The binder covered a surface formed by an N-terminal strand and the neighbouring helices of a bacterial RelE/ParE family toxin, from a type II toxin-antitoxin system. Nonpolar side chains lay among charged ones across this face.

Target sequence: MTYRLEFTARSKAQLGKLPKNAQVRLAERIAALADDPRPPGSRKIKGHSDCYRIRWGDYRIVYTIVDKDLVVLVVCAGHRREVYERLASMEPTIRQLRREELD

The starting binder, a 68-residue minibinder, had the sequence: DKKRLRKLLKKLKKRRRKLNRRINRLEKQFKKARGDPVKGKKIAQKLQITKRKSFRASARIKVVRIMQ

Co-folded model of the target and the binder:
């Protein structure tokens, strides 16, 4: 079963700002989400609709899963100190984007 | 730093091209195996695996391009 990977504009910008070693490692892990959106080492984020995170070192990638449409939407990325605040600020955006993927 | 991502991108594109050529060969073999259900099933299994690998290579290419 294979998922389509989609990215918010914000997540694209944030991914490009990560240190290069984190970019290389996280690129592999993000791509693997297309085969398994809930891999070992992922963690569901409480209080957010089907949001999960994967990590490398101090850096996190937050994504939501739309199983009905086989979509993984990468929402935001960043340092562990910042990324959950970024997710909280994006909740209305995530809800709208999930609705658009369903349509 | 940029070199590392560009080198990875080149490697992934080469891998995807090889996988797509193999997909084309397997599709031809599958057509030739009509009338032989055992052989056809084996080829179909290889074809599914190879298509998934090609899709995974395309997913990696997409992510690396975003990070550049």

Its second helix made most of the contacts, while its N-terminus lay near target Lys20. All structures and outcomes were computed predictions, and none was confirmed by experiment. Each trial mutated the binder and was compared with the parent sequence, meaning the best design up to that point.

The first trial, Ile66Met, changed a second-helix residue that rested against target Phe7, Lys12 and Leu15. Following this mutation, the binder was predicted to bind more weakly. The variant could not be placed reliably, but the site may prefer a compact, branched side chain to a flexible one.

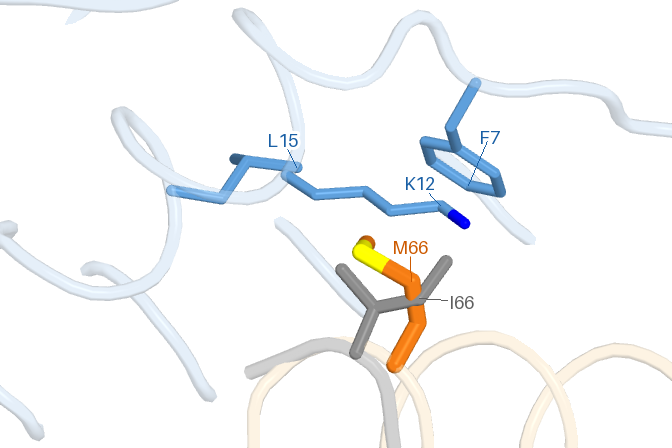
Ile66Met beside target Phe7, Lys12 and Leu15, with the old side chain gray, the new one orange and target residues blue. Dashes in these pictures mark polar contacts in a single prediction; the discussion ignores those that don't recur across predictions.

The second trial combined Lys62Leu and Val63Ile. Lys62 had hydrogen-bonded to the backbone of target Leu5, formed a salt bridge with Glu6 and touched Phe7; Val63 had met target Ala27 and Ile30. The variant showed poorer predicted binding. Its position was uncertain, and either lost polar contacts or crowding at 63 could have been responsible.

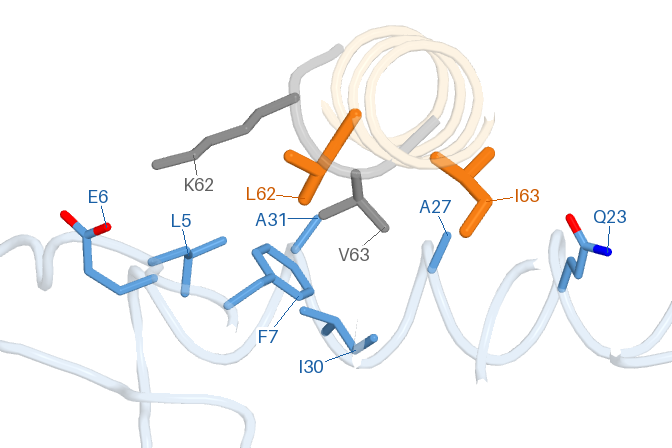
Lys62Leu and Val63Ile near target Leu5, Glu6, Phe7, Ala27 and Ile30.

Val63Phe and Ile66Asp next altered two residues on the target's nonpolar patch, which ran from Ala27 and Ile30 to Phe7 and Leu15. Predicted binding went down. No dependable model emerged, though both added bulk and a buried charge were plausible penalties.

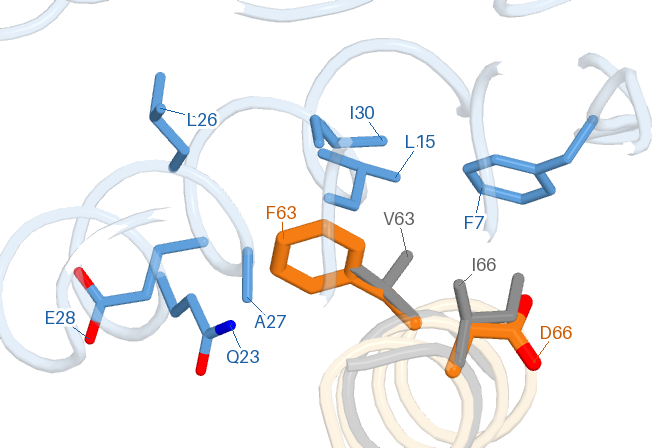
Val63Phe and Ile66Asp laid onto the parent's pose, near target Phe7, Leu15, Ala27 and Ile30.

The fourth trial paired Asp1Glu, in the N-terminal loop, with Leu5Tyr, in the first helix. Binder Asp1 had touched target Lys20, and binder Leu5 had grazed target Gln23 and Val24. The pair reduced the modelled affinity. The arrangement became uncertain, and those sparse original contacts did not explain why.

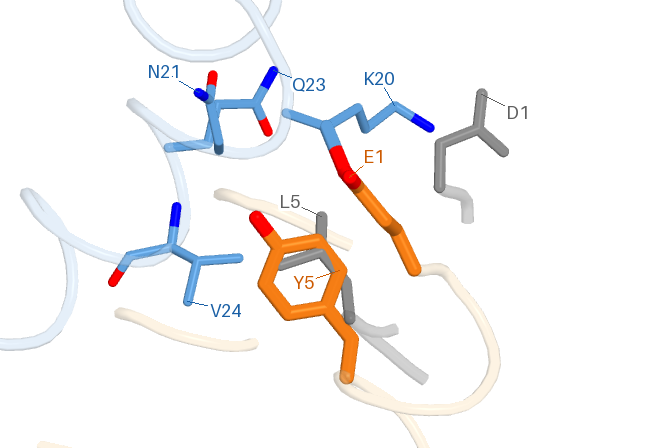
Leu5Tyr and Asp1Glu near target Lys20, Gln23 and Val24.

Phe55His and Lys62Tyr followed, replacing a ring that lay against target Thr2 and Tyr3 and the lysine that engaged target Leu5, Glu6 and Phe7. The predicted outcome was an improvement, and both mutations were carried forward. His55 made no persistent contact, while Tyr62 lay against target Leu5 and Phe7. Binder Val63 gained target Ala31, and binder Arg60 lost its salt bridge to target Glu28. Nonpolar packing may have offset the lost polar contacts, though neither mutation was tested alone.

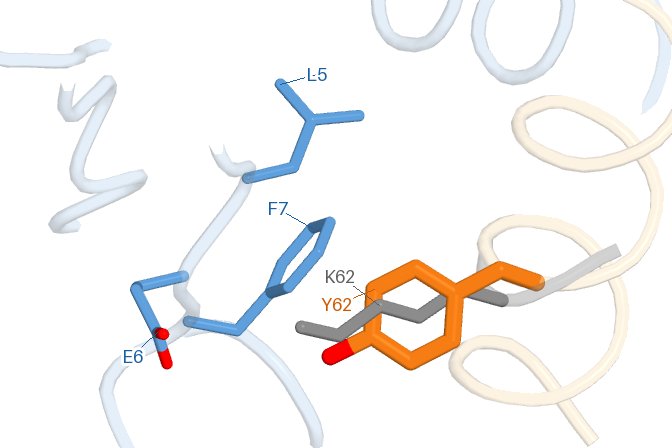
Lys62Tyr beside target Leu5, Glu6 and Phe7.

The sixth trial introduced Arg56Ile and Tyr62Trp. Arg56 had touched target Ala31 and Ala32 and formed a salt bridge with Asp35, while Tyr62 had covered target Leu5 and Phe7. The variant was expected to bind far less tightly than the parent sequence. It could not be positioned with confidence; tryptophan may have been too large, but the two effects were inseparable.

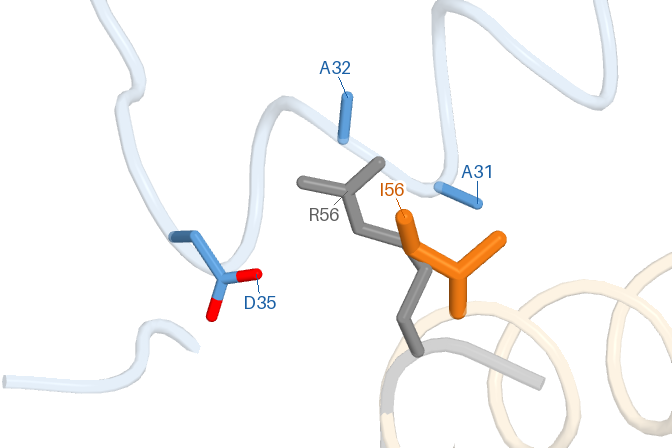
Arg56Ile near target Ala31, Ala32 and Asp35.

Lys2Arg, Leu5Val and Arg56Glu were then made together. Binder Lys2 had brushed target Lys20, binder Leu5 now rested on it, and Arg56 still paired with target Asp35. Following these mutations, the binder was predicted to bind much more weakly. Charge reversal beside Asp35 was one suspect, but an unreliable model left the N-terminal changes equally open to blame.

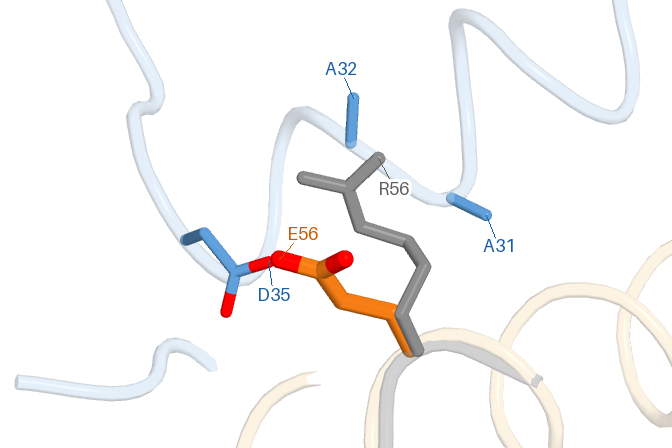
Arg56Glu laid onto the parent's pose, near target Ala31, Ala32 and Asp35.

The eighth trial combined Arg4Tyr, Ile43Val and Arg60Phe. Binder Arg4, in the first helix, had only skimmed target Lys20 and Asn21; in the second helix, Ile43 had no lasting contact and Arg60 lay over target Glu28 and Ala31. The variant showed far better predicted binding and became the parent sequence. Tyr4 rested on target Lys20 and Val24 and hydrogen-bonded to Gln23, Phe60 covered target Ala27, Glu28 and Ala31, and Val43 stayed out of contact. Binder Lys2 gained a hydrogen bond to the backbone of target Gly16, although binder Asp1, Leu8 and Met67 each lost a contact. The two rings probably suited the exposed nonpolar surface, but their shares were unresolved.

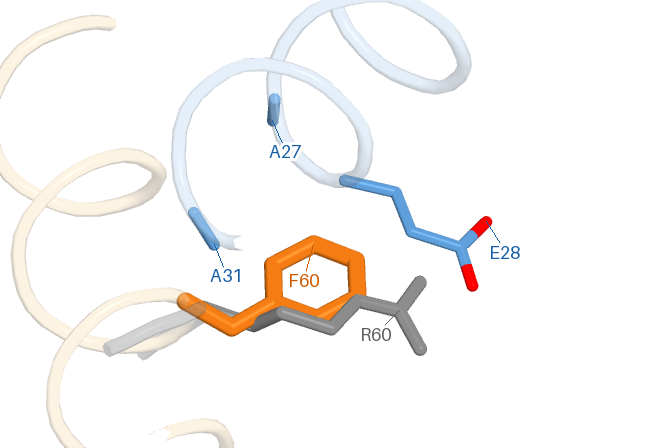
Arg60Phe beside target Ala27, Glu28 and Ala31.

Next came Arg52Met and Val63Phe, at second-helix residues that had touched target Asp35 and target Ala27 and Ile30, respectively. Predicted binding fell sharply, and no trustworthy placement was found. Every enlargement at 63 had now accompanied a decline, suggesting limited room, although always alongside another mutation.

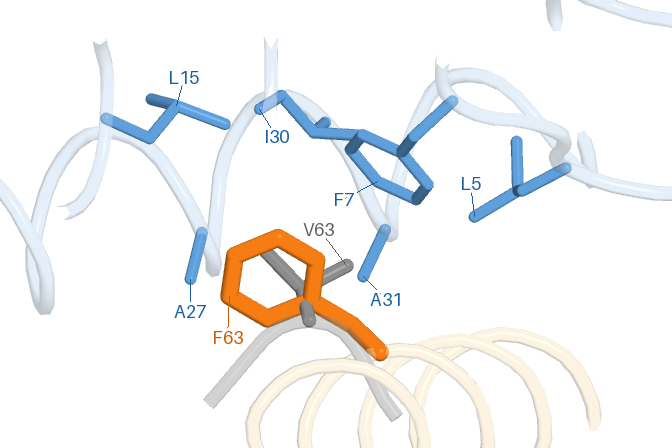
Val63Phe among target Phe7, Leu15, Ala27, Ile30 and Ala31.

The tenth trial joined Ser54Arg with the reversion Tyr62Lys. Ser54 had made no sustained contact, and Tyr62 by then touched only target Phe7. The pair enhanced the modelled affinity and was retained. Arg54 remained out of contact, while Lys62 recovered its hydrogen bond to the target Leu5 backbone and its salt bridge with Glu6. Binder His55 now hydrogen-bonded to the backbone of target Tyr3, Ala59 reached target Leu5, and Arg56 shifted from target Ala31 towards Asp35. Since both directions of the exchange at 62 had accompanied gains, the partner mutations or surrounding sequence probably mattered.

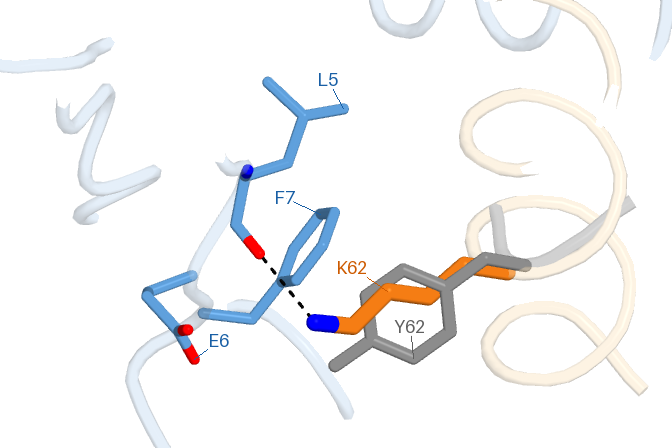
Tyr62Lys beside target Leu5, Glu6 and Phe7.

Arg52Met was then paired with Phe60Asp. Arg52 had lightly touched target Met1, Thr2 and Asp35, and Phe60 had covered target Ala27, Glu28 and Ala31. The predicted outcome was a steep decline. The complex was poorly defined, but aspartate would plausibly have sacrificed packing and repelled Glu28; a cost from Met52 could not be excluded.

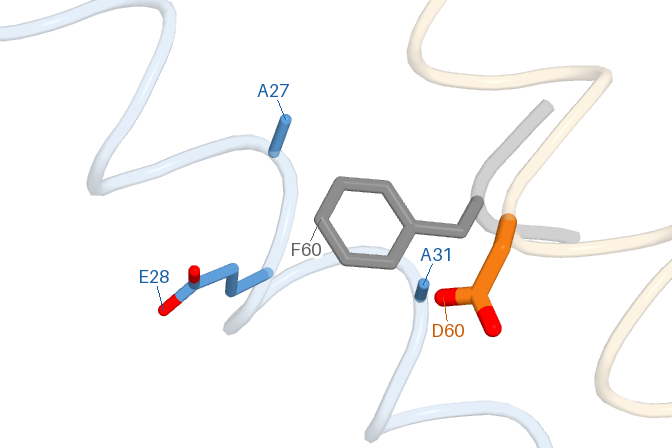
Phe60Asp near target Ala27, Glu28 and Ala31.

The twelfth trial, Ala59Tyr, enlarged a second-helix residue lying against target Leu5 and Ala31. Taken alone, this mutation was expected to make binding less tight. Tyr59 added contacts with target Arg4 and Ala34 and hydrogen-bonded to the target Leu5 backbone, while binder Lys62 lost its own bond to that backbone and its salt bridge with Glu6. The ring apparently gained contacts at a neighbour's expense.

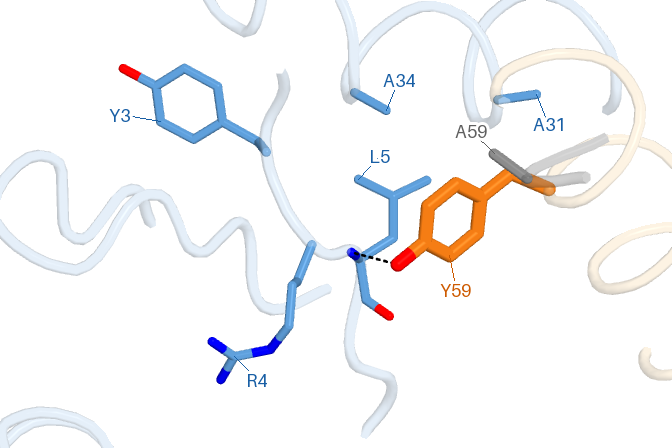
Ala59Tyr among target Arg4, Leu5, Ala31 and Ala34.

Arg56Glu was next tested by itself, removing the arginine that touched target Ala32 and paired with Asp35. Following this mutation, the binder was predicted to bind about as strongly as before, and the parent sequence was kept. Glu56 lay against target Ala31 and Ala32, while binder Arg52 took over the salt bridge. This apparent compensation suggested that charge reversal alone did not explain the seventh trial.

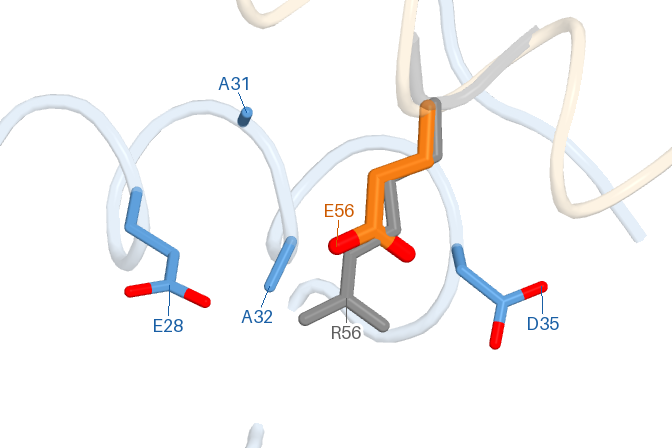
Arg56Glu beside target Ala31, Ala32 and Asp35.

Arg56Tyr replaced the same arginine, and its contacts with target Ala32 and Asp35, with an aromatic ring. The variant showed essentially unchanged predicted binding and was not adopted. Tyr56 met target Ala31 and Ala32, and binder Arg52 again paired with Asp35, implying that the charge could come from either position.

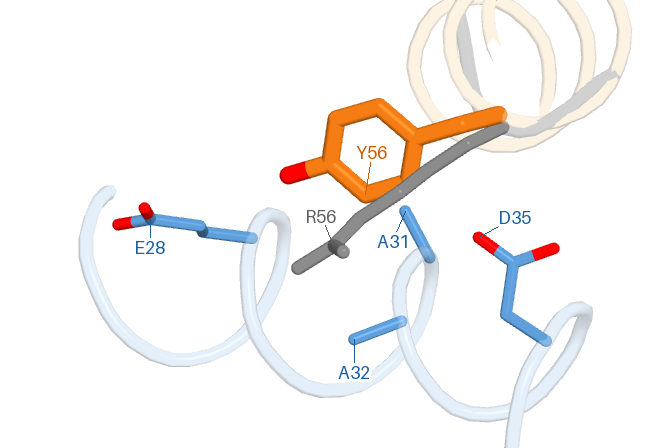
Arg56Tyr beside target Ala31, Ala32 and Asp35.

Arg56Val then put a small, branched side chain in place of the arginine beside target Ala32 and Asp35. Predicted binding went up, and the mutation was carried forward. Val56 touched target Ala31 and Asp35, binder Arg52 supplied the salt bridge, and binder His55 reached target Ala34. A compact residue may have let the helix settle more closely. Isoleucine had been tried here only with Trp62, so its own effect remained unknown.

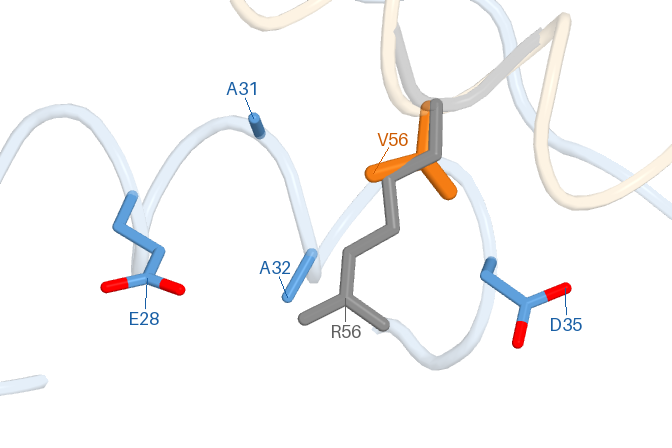
Arg56Val beside target Ala31, Ala32 and Asp35.

The sixteenth trial combined Lys2Glu and Ala59Val. Lys2 had hydrogen-bonded to the backbone of target Gly16, and Ala59 had touched target Leu5 and Ala31. The pair lowered the modelled affinity. Glu2 lost steady contact, and although Val59 added target Ala34, binder His55 lost it. Binder Tyr4 also lost its hydrogen bond to target Gln23, and Val56 its contact with target Asp35. Either the loss of the lysine or extra bulk at 59 could have loosened the fit.

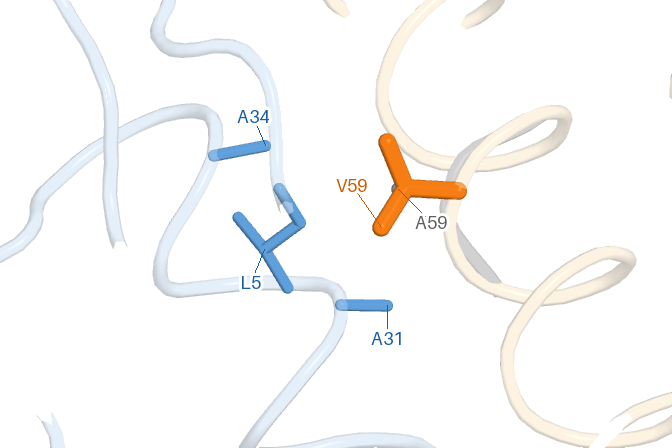
Ala59Val beside target Leu5, Ala31 and Ala34.

His55Ser and Ile66Asp followed. His55 had touched target Thr2 and Ala34 and bonded to the Tyr3 backbone, while Ile66 had rested on target Phe7, Lys12 and Leu15. The predicted outcome was a large decline, with no reliable placement. Aspartate again seemed ill suited to the nonpolar patch, though serine may also have been too short to replace histidine.

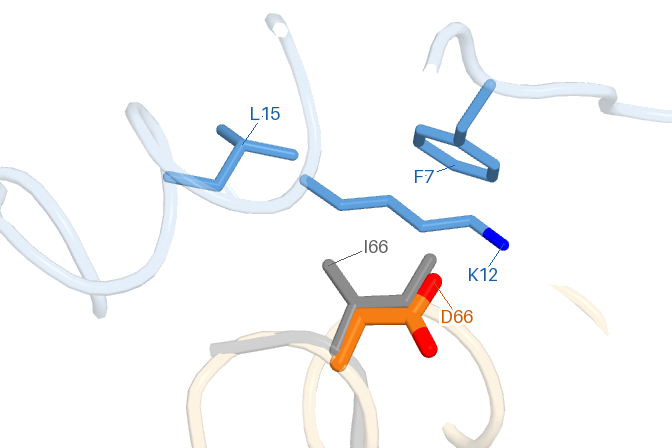
Ile66Asp laid onto the parent's pose, near target Phe7, Lys12 and Leu15.

The eighteenth trial paired the reversion Tyr4Arg with Val56Tyr. Tyr4 had engaged target Lys20, Gln23 and Val24, and Val56 had touched target Ala31 and Asp35. The variant was predicted to bind less tightly than the parent sequence. Binder Arg4 kept only target Val24, and Tyr56 met target Ala31 and Ala32. The backbone of binder Met67 gained a hydrogen bond to target Gln23, but binder Lys2 lost target Gly16 and His55 lost target Ala34. Both mutations probably undid earlier gains.

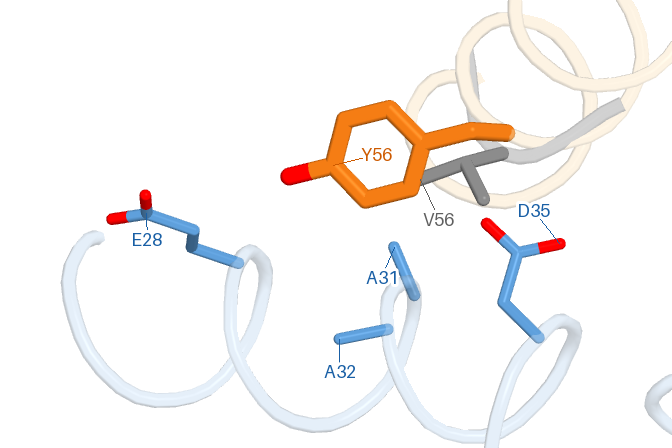
Val56Tyr beside target Ala31, Ala32 and Asp35.

The best design was therefore that of the fifteenth trial, carrying Arg4Tyr, Ile43Val, Ser54Arg, Phe55His, Arg56Val and Arg60Phe. Its interface was modelled with confidence, and its predicted binding was far better than that of the starting binder.

Final sequence: DKKYLRKLLKKLKKRRRKLNRRINRLEKQFKKARGDPVKGKKVAQKLQITKRKRHVASAFIKVVRIMQ

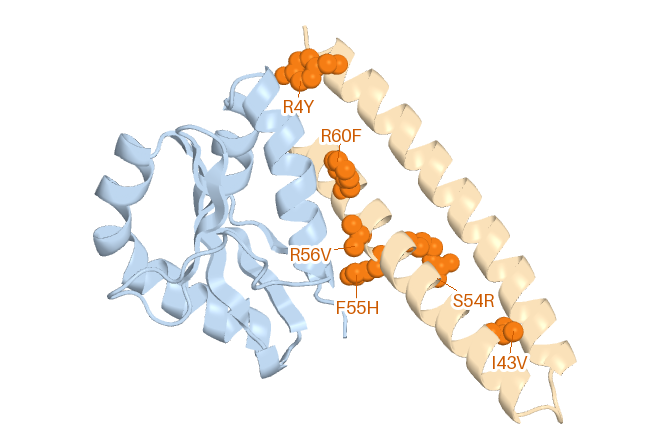
The final complex, with the target pale blue, the binder pale orange and side chains that differ from the start as orange spheres.

Overall, the predictions favoured a closely fitting nonpolar face on the binder's second helix: compact Val56 and Ala59 by target Ala31, aromatic Phe60 over target Ala27 and Glu28, Val63 against target Ile30, and Ile66 and Met67 around target Leu15. Polar contacts bordered this face, joining binder Arg52 to target Asp35, binder His55 and Lys62 to the backbone of the target's strand, and Lys62 to target Glu6. At the N-terminus, the favoured design placed Tyr4 against target Lys20, Gln23 and Val24, and Lys2 at the backbone of target Gly16.

The predictions disfavoured tyrosine at binder position 59 and methionine at 66, each tested alone. On evidence from combined mutations only, they also argued against valine at 59, larger residues at 63, acidic residues at 2, 60 or 66, and methionine in place of Arg52.